Biochemist: A phenylalanine on an exposed strand sits in the middle of this site, on a RelE family toxin from a type II toxin-antitoxin system of Pyxidicoccus. The binder is a nanobody, numbered sequentially along its chain.

The target is: MHPGRIFISQSAEFQLKRLPEDVRLHIETHLENLAAALEQGSPEQLLARLQREDDGFVANVGAALIFFSVDANLRALTVQRLVQVDVQQGGSSR

The starting nanobody is: QVKLEESGGGLVQAGGSLRLSCAASGRTFSTYDMGWFRQTPGKERELVAAIRSSGGSPHYADSVKGRFTISRDNAKSTVYLQMNSLKPEDTAVYYCAAQKFGRLSTYWGPGTQVTVSS

Structure prediction before any mutation:
């Protein structure tokens, strides 16, 4: 069925393309499932289950934090930022 | 693969109208969902209108519903945003966006400035 409407910022798309294929596919599947739930279900019920962050939402999927906006009327996700979680202990200087 | 270029932005007085155009180049324009976003400095881009590749019912953000109309002309590979009853809070850079299923990928235009003076 139609997975719903997803837009992605240039910065998030760049970060997504840098990920290993299996991680990227996992994130893509998660986002597609969210969009399908938004398209098919109650936006209010979906939004109530999502983790909020300031004016939007955040999801932790695999090795990444995904910051996104949801518009209930447009039934659309916009992925605003994607931040890789550094799995190397010595490499995580930030 | 599609390249997008917006036009039609400018300075307009409150209550006025502008029509934005987004010309697409590349194959298969008719298969893309299209959206108009706007952005003010220091904030994230906000989706204001969207229209599916099928040309079905458009959708609008509450802040523009009744004032803005999105439409597409597949023969001209162009999407439009008719903006009526403009308000100072509509001042932003407006971006055209194209999205298709599969890998998450969105094509963006460089944006066009709209300034609404009171």
């Amino acid at each position: 069925m139609h997975p719903g409407r997803i837009f992605i910022s240039q910065s998030a798309e760049f970060q997504l393309k840098r990920l290993p294929e299996d991680v990227r596919l996992h994130i893509e599947t998660h986002l597609e499932n969210l969009a399908a739930a938004l398209e098919q279900g109650s936006p209010e019920q979906l939004l109530a289950r999502l983790q909020r962050e300031d004016d939007g939402f955040v999801a932790n999927v695999g090795a990444a934090l995904i910051f996104f906006s949801v518009d209930a009327n447009l039934r659309a996700l916009t992925v605003q930022r994607l931040v890789q979680v550094d799995v190397q202990q010595g490499g995580s200087s930030r | 693969q599609v390249k997008l270029e917006e036009s039609g932005g400018g300075l307009v007085q409150a209550g006025g109208s502008l029509r934005l155009s987004c010309a697409a180049s590349g194959r298969t324009f008719s298969t893309y969902d299209m959206g108009w976003f706007r952005q003010t400095p220091g904030k994230e881009r906000e989706l204001v209108a969207a229209i599916r590749s099928s040309g079905g019912s458009p959708h609008y953000a509450d802040s523009v519903k009744g004032r803005f109309t999105i439409s597409r002309d597949n023969a001209k590979s162009t999407v439009y945003l008719q903006m009526n009853s403009l308000k100072p809070e509509d001042t932003a850079v407006y971006y055209c966006a194209a999205q298709k299923f599969g890998r998450l990928s969105t094509y963006w235009g460089p944006g066009t400035q709209v300034t609404v003076s009171s």

How do they meet?

Structural biologist: All the structures and changes in binding here come from computation, not experiment. That phenylalanine, the target's Phe7, is surrounded by the nanobody's Phe37, Leu47, Ala97 and Gln99. CDR3 hydrogen-bonds to the backbone of the same strand and reaches the neighbouring helices, while CDR2 faces target Arg5.

Biochemist: The starting design is our reference until a mutant improves on it. What about serine in place of Gly35, together with threonine in place of Ser105?

Structural biologist: The pair is predicted to be strongly deleterious. Gly35 in CDR1 grazes target Phe7, and Ser105 in CDR3 hydrogen-bonds to target Glu13. The mutant has no reliable binding pose, and the two effects can't be separated.

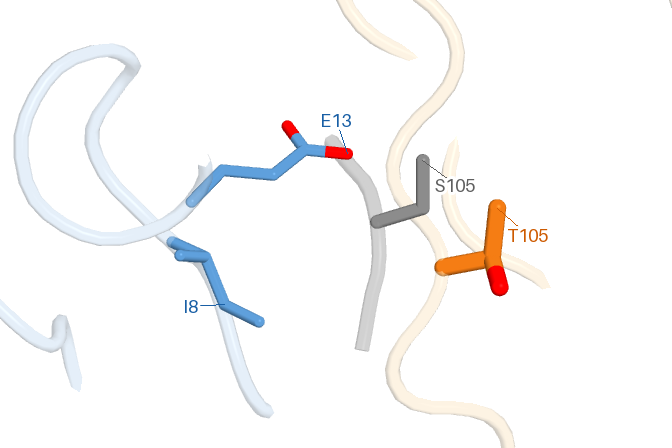
Threonine in place of Ser105 near target Ile8 and Glu13, with the old side chain gray, the new one orange and target residues blue. Here and below, any dashes link polar atoms that lie close in one sampled model; the description keeps to bonds found in a majority of the models.

Biochemist: And tyrosine in place of Arg52?

Structural biologist: That is expected to hurt badly. This CDR2 arginine lies against the like-charged target Arg5, but also forms a salt bridge with target Glu39. Losing the bridge may be the cost, though the mutant's placement is too uncertain to tell.

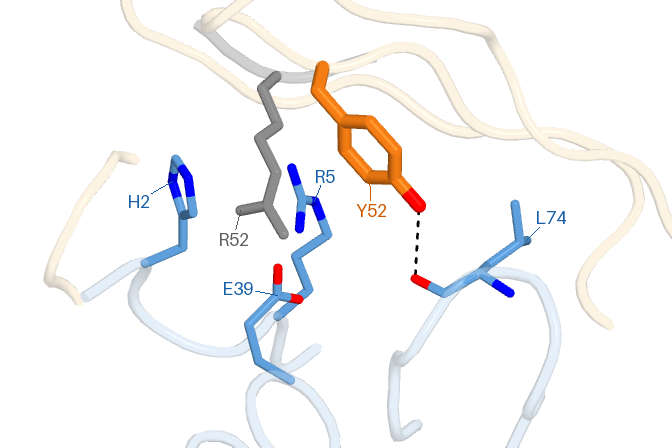
Tyrosine in place of Arg52, with target His2, Arg5, Glu39 and Leu74.

Biochemist: What does tyrosine in place of Gln99 do?

Structural biologist: The mutant is expected to be a much weaker binder. Gln99 in CDR3 hydrogen-bonds to the backbone of target Ile6 and rests against both Ile6 and Phe7. No convincing complex emerges with tyrosine, whose ring may not fit so near the strand.

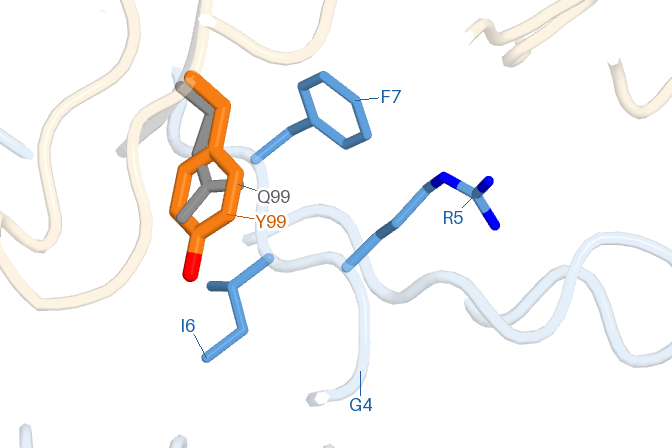
Tyrosine in place of Gln99, beside target Arg5, Ile6 and Phe7.

Biochemist: Further along CDR3, isoleucine in place of Leu104?

Structural biologist: It is predicted to be beneficial, and joins the reference. Leucine sits between strand and helices, touching target Ile6, Leu16, Glu28 and Leu31. Isoleucine trades Leu16 for target Ile8, so branching nearer the backbone may suit the strand side of this largely hydrophobic patch.

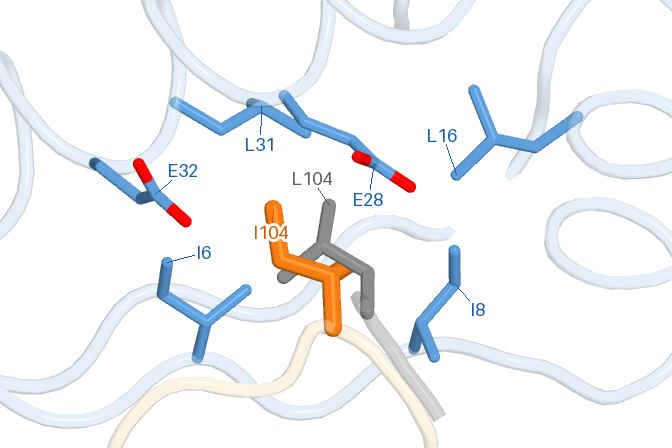
Isoleucine in place of Leu104, among target Ile6, Ile8, Leu16, Glu28 and Leu31.

Biochemist: With Ile104 present, how does tyrosine in place of Arg52 fare?

Structural biologist: Again it is predicted to be highly deleterious. The salt bridge to target Glu39 is given up, and there is no trustworthy pose to show anything replacing it.

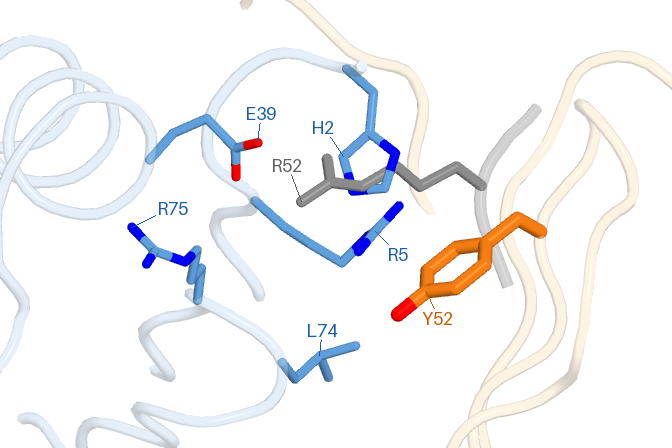
Tyrosine in place of Arg52, near target His2, Arg5, Glu39, Leu74 and Arg75.

Biochemist: Take two CDR2 mutations together, asparagine in place of Ser54 and threonine in place of His59.

Structural biologist: They are expected to help, and both are carried forward. Position 54 loses its hydrogen bond to target His2 and has no lasting contact left. Thr59 stays against target Leu74, as histidine does, and adds a hydrogen bond to target Arg5. That bond could explain the gain, but neither mutation appears alone.

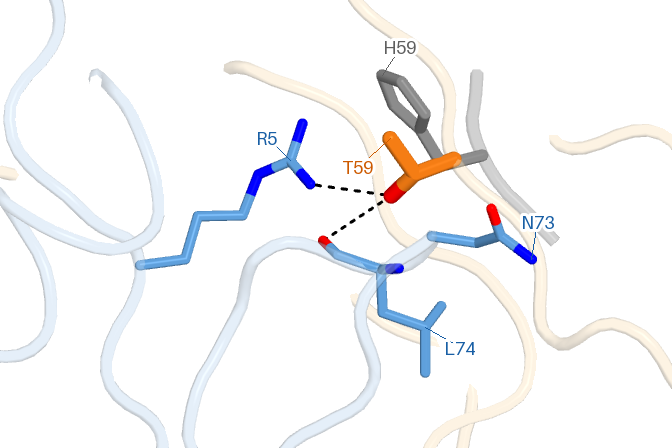
Threonine in place of His59, with target Arg5, Asn73 and Leu74.

Biochemist: What about valine in place of Ile51?

Structural biologist: That is predicted to be neutral, so the reference keeps isoleucine. Either side chain only brushes target Arg5, and the position stays hydrophobic.

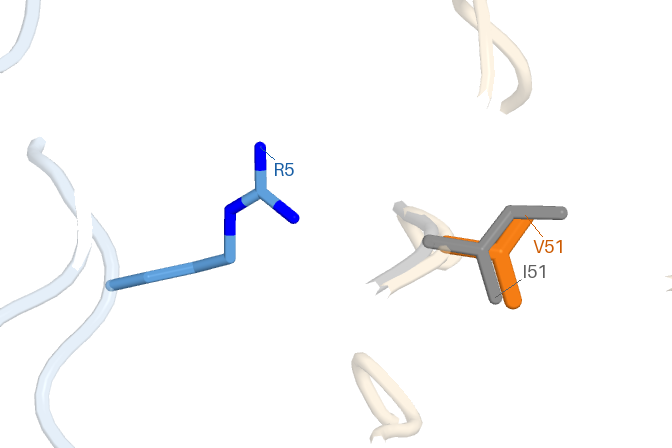
Valine in place of Ile51, near target Arg5.

Biochemist: And methionine in place of Ala97?

Structural biologist: A far weaker binder is expected. Ala97, at the base of CDR3, lies directly against target Phe7. Methionine probably crowds the ring, although the mutant can't be placed with confidence.

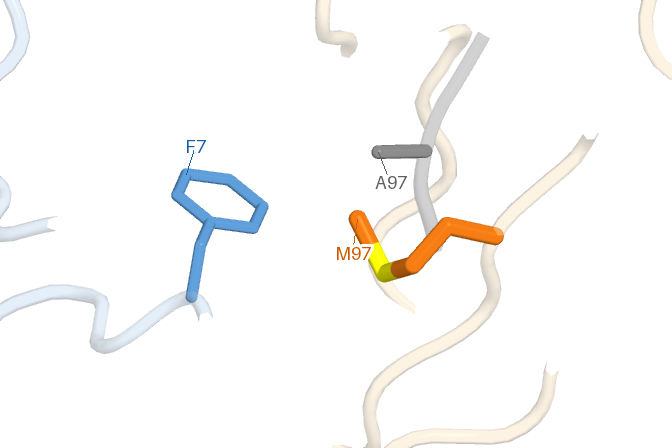
Methionine in place of Ala97, beside target Phe7.

Biochemist: On the present reference, what does tyrosine in place of Arg52 do?

Structural biologist: Here it is predicted to be beneficial, and it enters the reference. Tyrosine lies against target His2 and Arg5 and hydrogen-bonds to target Glu39, keeping a polar link while removing a positive charge beside Arg5. That can't be the whole explanation, given the earlier results. This mutant differs from the previous Tyr52 mutant only by Asn54 and Thr59, so one or both apparently let the ring settle.

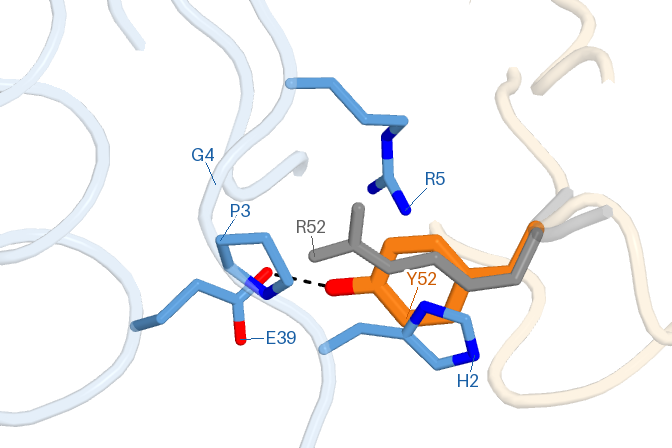
Tyrosine in place of Arg52, alongside target His2, Pro3, Gly4, Arg5 and Glu39.

Biochemist: Back in CDR3, histidine in place of Ser105?

Structural biologist: This mutant is expected to be a stronger binder and becomes the reference. Histidine keeps the hydrogen bond to target Glu13 and also packs against it, which plausibly contributes. Elsewhere, the nanobody's Tyr52 closes on target Glu39, and its Gln99 engages target Arg5 and the Ile6 backbone. In exchange, its Ala50 leaves Arg5 and its Thr106 loses a backbone hydrogen bond to Glu13.

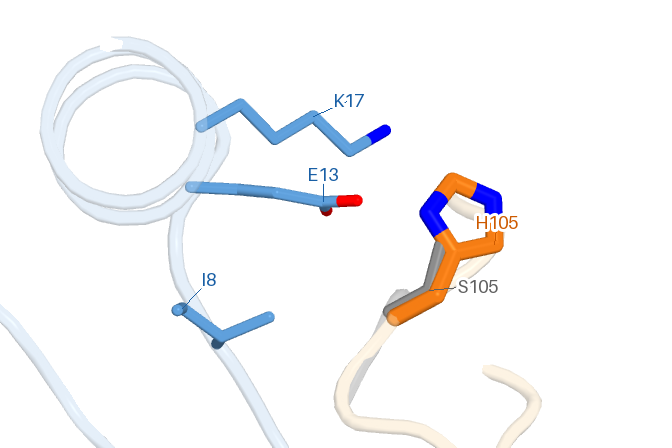
Histidine in place of Ser105, with target Ile8, Glu13 and Lys17.

Biochemist: How about leucine in place of Gly35?

Structural biologist: It is expected to hurt a great deal. Glycine hardly touches target Phe7, but having no side chain may be what leaves room for the ring. With leucine, no dependable pose is found.

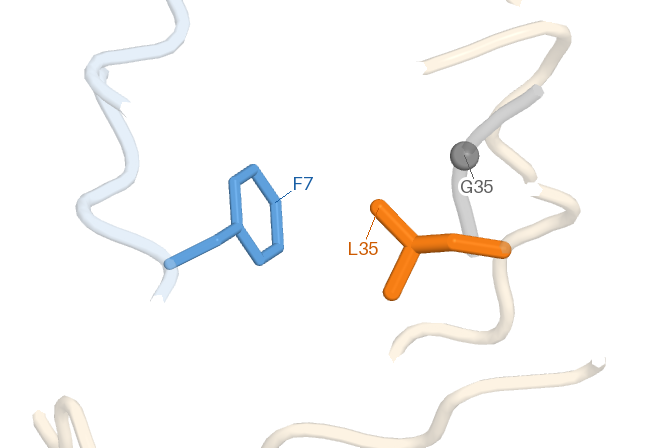
Leucine in place of Gly35, next to target Phe7.

Biochemist: And asparagine in place of Gly35?

Structural biologist: That too is predicted to be strongly deleterious. Asparagine does touch target Phe7 and hydrogen-bond to target Arg5, and the framework gains some contacts. But the nanobody's Glu44 loses its salt bridge to target Arg81, and its Tyr52 loses hold of target Glu39. Filling this space seems to shift the nanobody at the expense of more distant interactions.

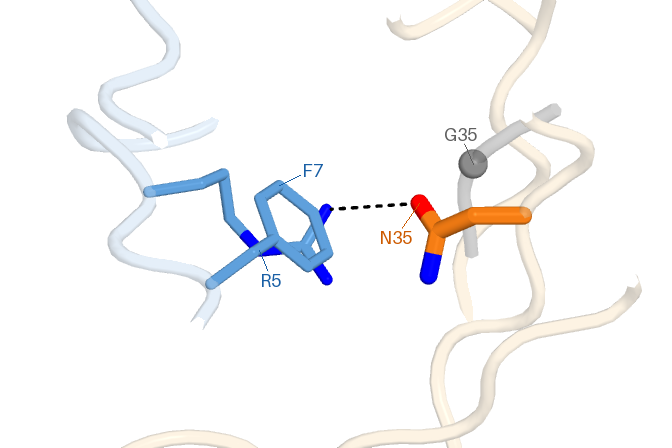
Asparagine in place of Gly35, with target Arg5 and Phe7.

Biochemist: What happens with valine in place of Ile104?

Structural biologist: Little change in binding is expected, and isoleucine stays. Valine still touches the target's Ile6, Ile8 and Glu28, exchanging Leu31 for Leu16. Both beta-branched residues reach Ile8, which may be their advantage over leucine.

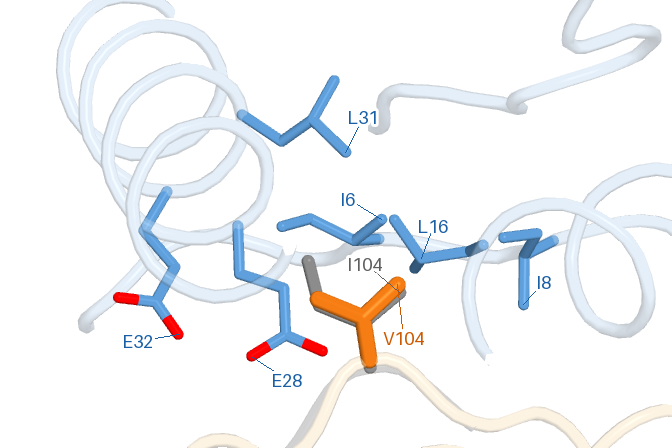
Valine in place of Ile104, among target Ile6, Ile8, Leu16, Glu28 and Leu31.

Biochemist: And lysine in place of Ile51?

Structural biologist: That is expected to be a much weaker binder. Lysine makes no stable contact with the target. The nanobody's Asp33 gains a salt bridge to target Arg5, but its Thr59 loses the hydrogen bond there, and its Tyr52 moves from target Glu39 to the Leu74 backbone. Position 51 usually points into a nanobody's core, so a charge may distort CDR2.

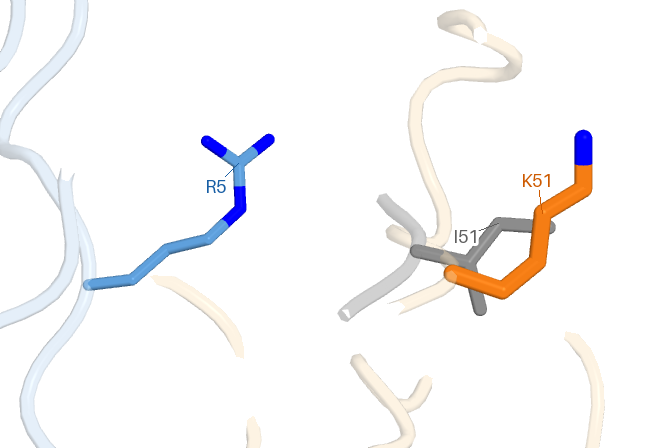
Lysine in place of Ile51, near target Arg5.

Biochemist: What about tyrosine in place of Gly35, with leucine in place of Ile104?

Structural biologist: The combination is predicted to be severely deleterious. It gives no credible pose to inspect. Leucine undoes an earlier gain, and tyrosine puts a large ring beside target Phe7. The other Gly35 mutants make tyrosine the likelier cause, but this pair doesn't isolate it.

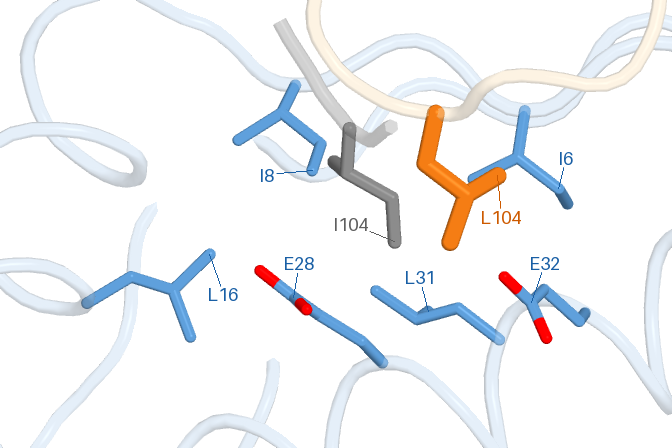
Leucine in place of Ile104, with target Ile6, Ile8, Leu16, Glu28 and Leu31.

Biochemist: How does threonine in place of Ala97 do?

Structural biologist: It is expected to hurt greatly. Although larger than alanine, threonine makes less contact with target Phe7. The links from nanobody Glu44 to target Arg81 and from nanobody Tyr52 to target Glu39 also go, as with Asn35, suggesting that even modest bulk here unseats the binder.

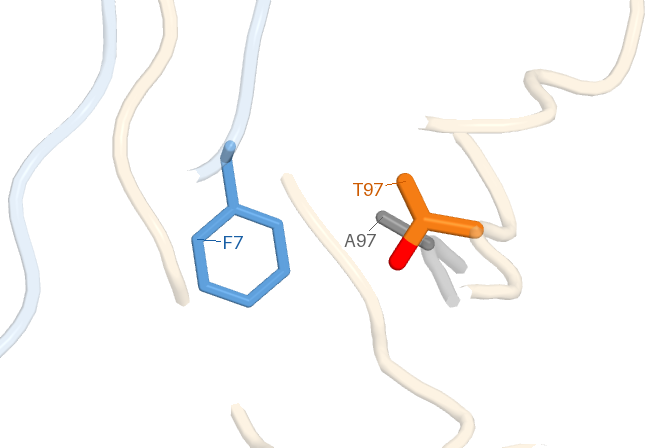
Threonine in place of Ala97, beside target Phe7.

Biochemist: And asparagine in place of His105?

Structural biologist: A weaker binder is expected, so histidine remains. Asparagine still packs against target Glu13 and hydrogen-bonds to it, and nanobody Thr106 regains its backbone bond there, so local contacts don't explain the drop. Further away, packing is lost between nanobody Tyr52 and target Glu39, and between nanobody Ala61 and target Leu74.

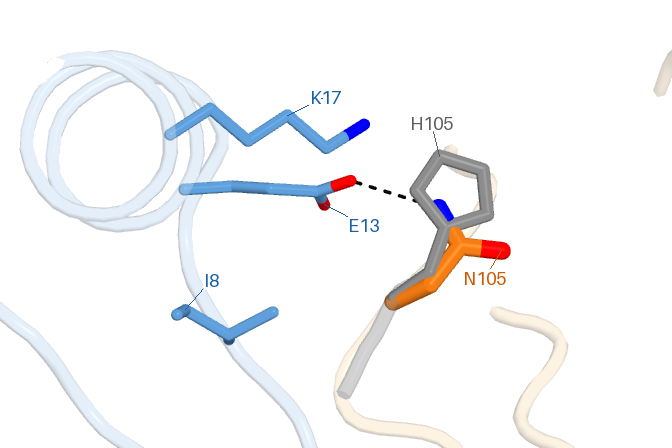
Asparagine in place of His105, with target Ile8, Glu13 and Lys17.

Biochemist: Which design comes out best overall?

Structural biologist: The one carrying Tyr52, Asn54, Thr59, Ile104 and His105. It is expected to be a much stronger binder than the starting nanobody, and its interface is modelled with confidence.

Its sequence is: QVKLEESGGGLVQAGGSLRLSCAASGRTFSTYDMGWFRQTPGKERELVAAIYSNGGSPTYADSVKGRFTISRDNAKSTVYLQMNSLKPEDTAVYYCAAQKFGRIHTYWGPGTQVTVSS

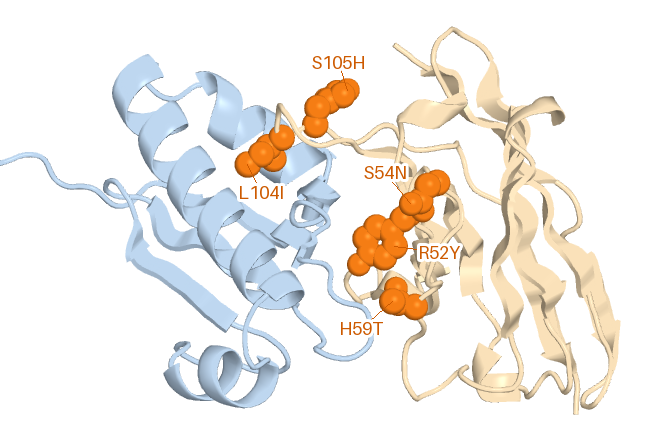
The whole final complex, with the target pale blue, the nanobody pale orange and side chains that differ from the start as orange spheres.

Biochemist: So what does this target want from a binder?

Structural biologist: The predictions favor a snug recess for target Phe7, lined by the binder's Phe37 and Gln99 and kept open by Gly35 and Ala97. The binder's Gln99, Thr106 and Trp108 hydrogen-bond to the target backbone at Ile6 and Ile8, while its framework Glu44 pairs with target Arg81.

In CDR3, they favor isoleucine or valine at 104 for the hydrophobic patch, and histidine at 105 against target Glu13. In CDR2, they favor a hydrophobic residue at 51 and uncharged hydrogen-bonding side chains at 52 and 59, around target Arg5. Tyrosine at 52 is predicted to help only with Asn54 and Thr59 present; without them, arginine is preferred. They argue against a side chain at 35, extra bulk at 97, tyrosine at 99 and lysine at 51, even when the mutation brings new contacts.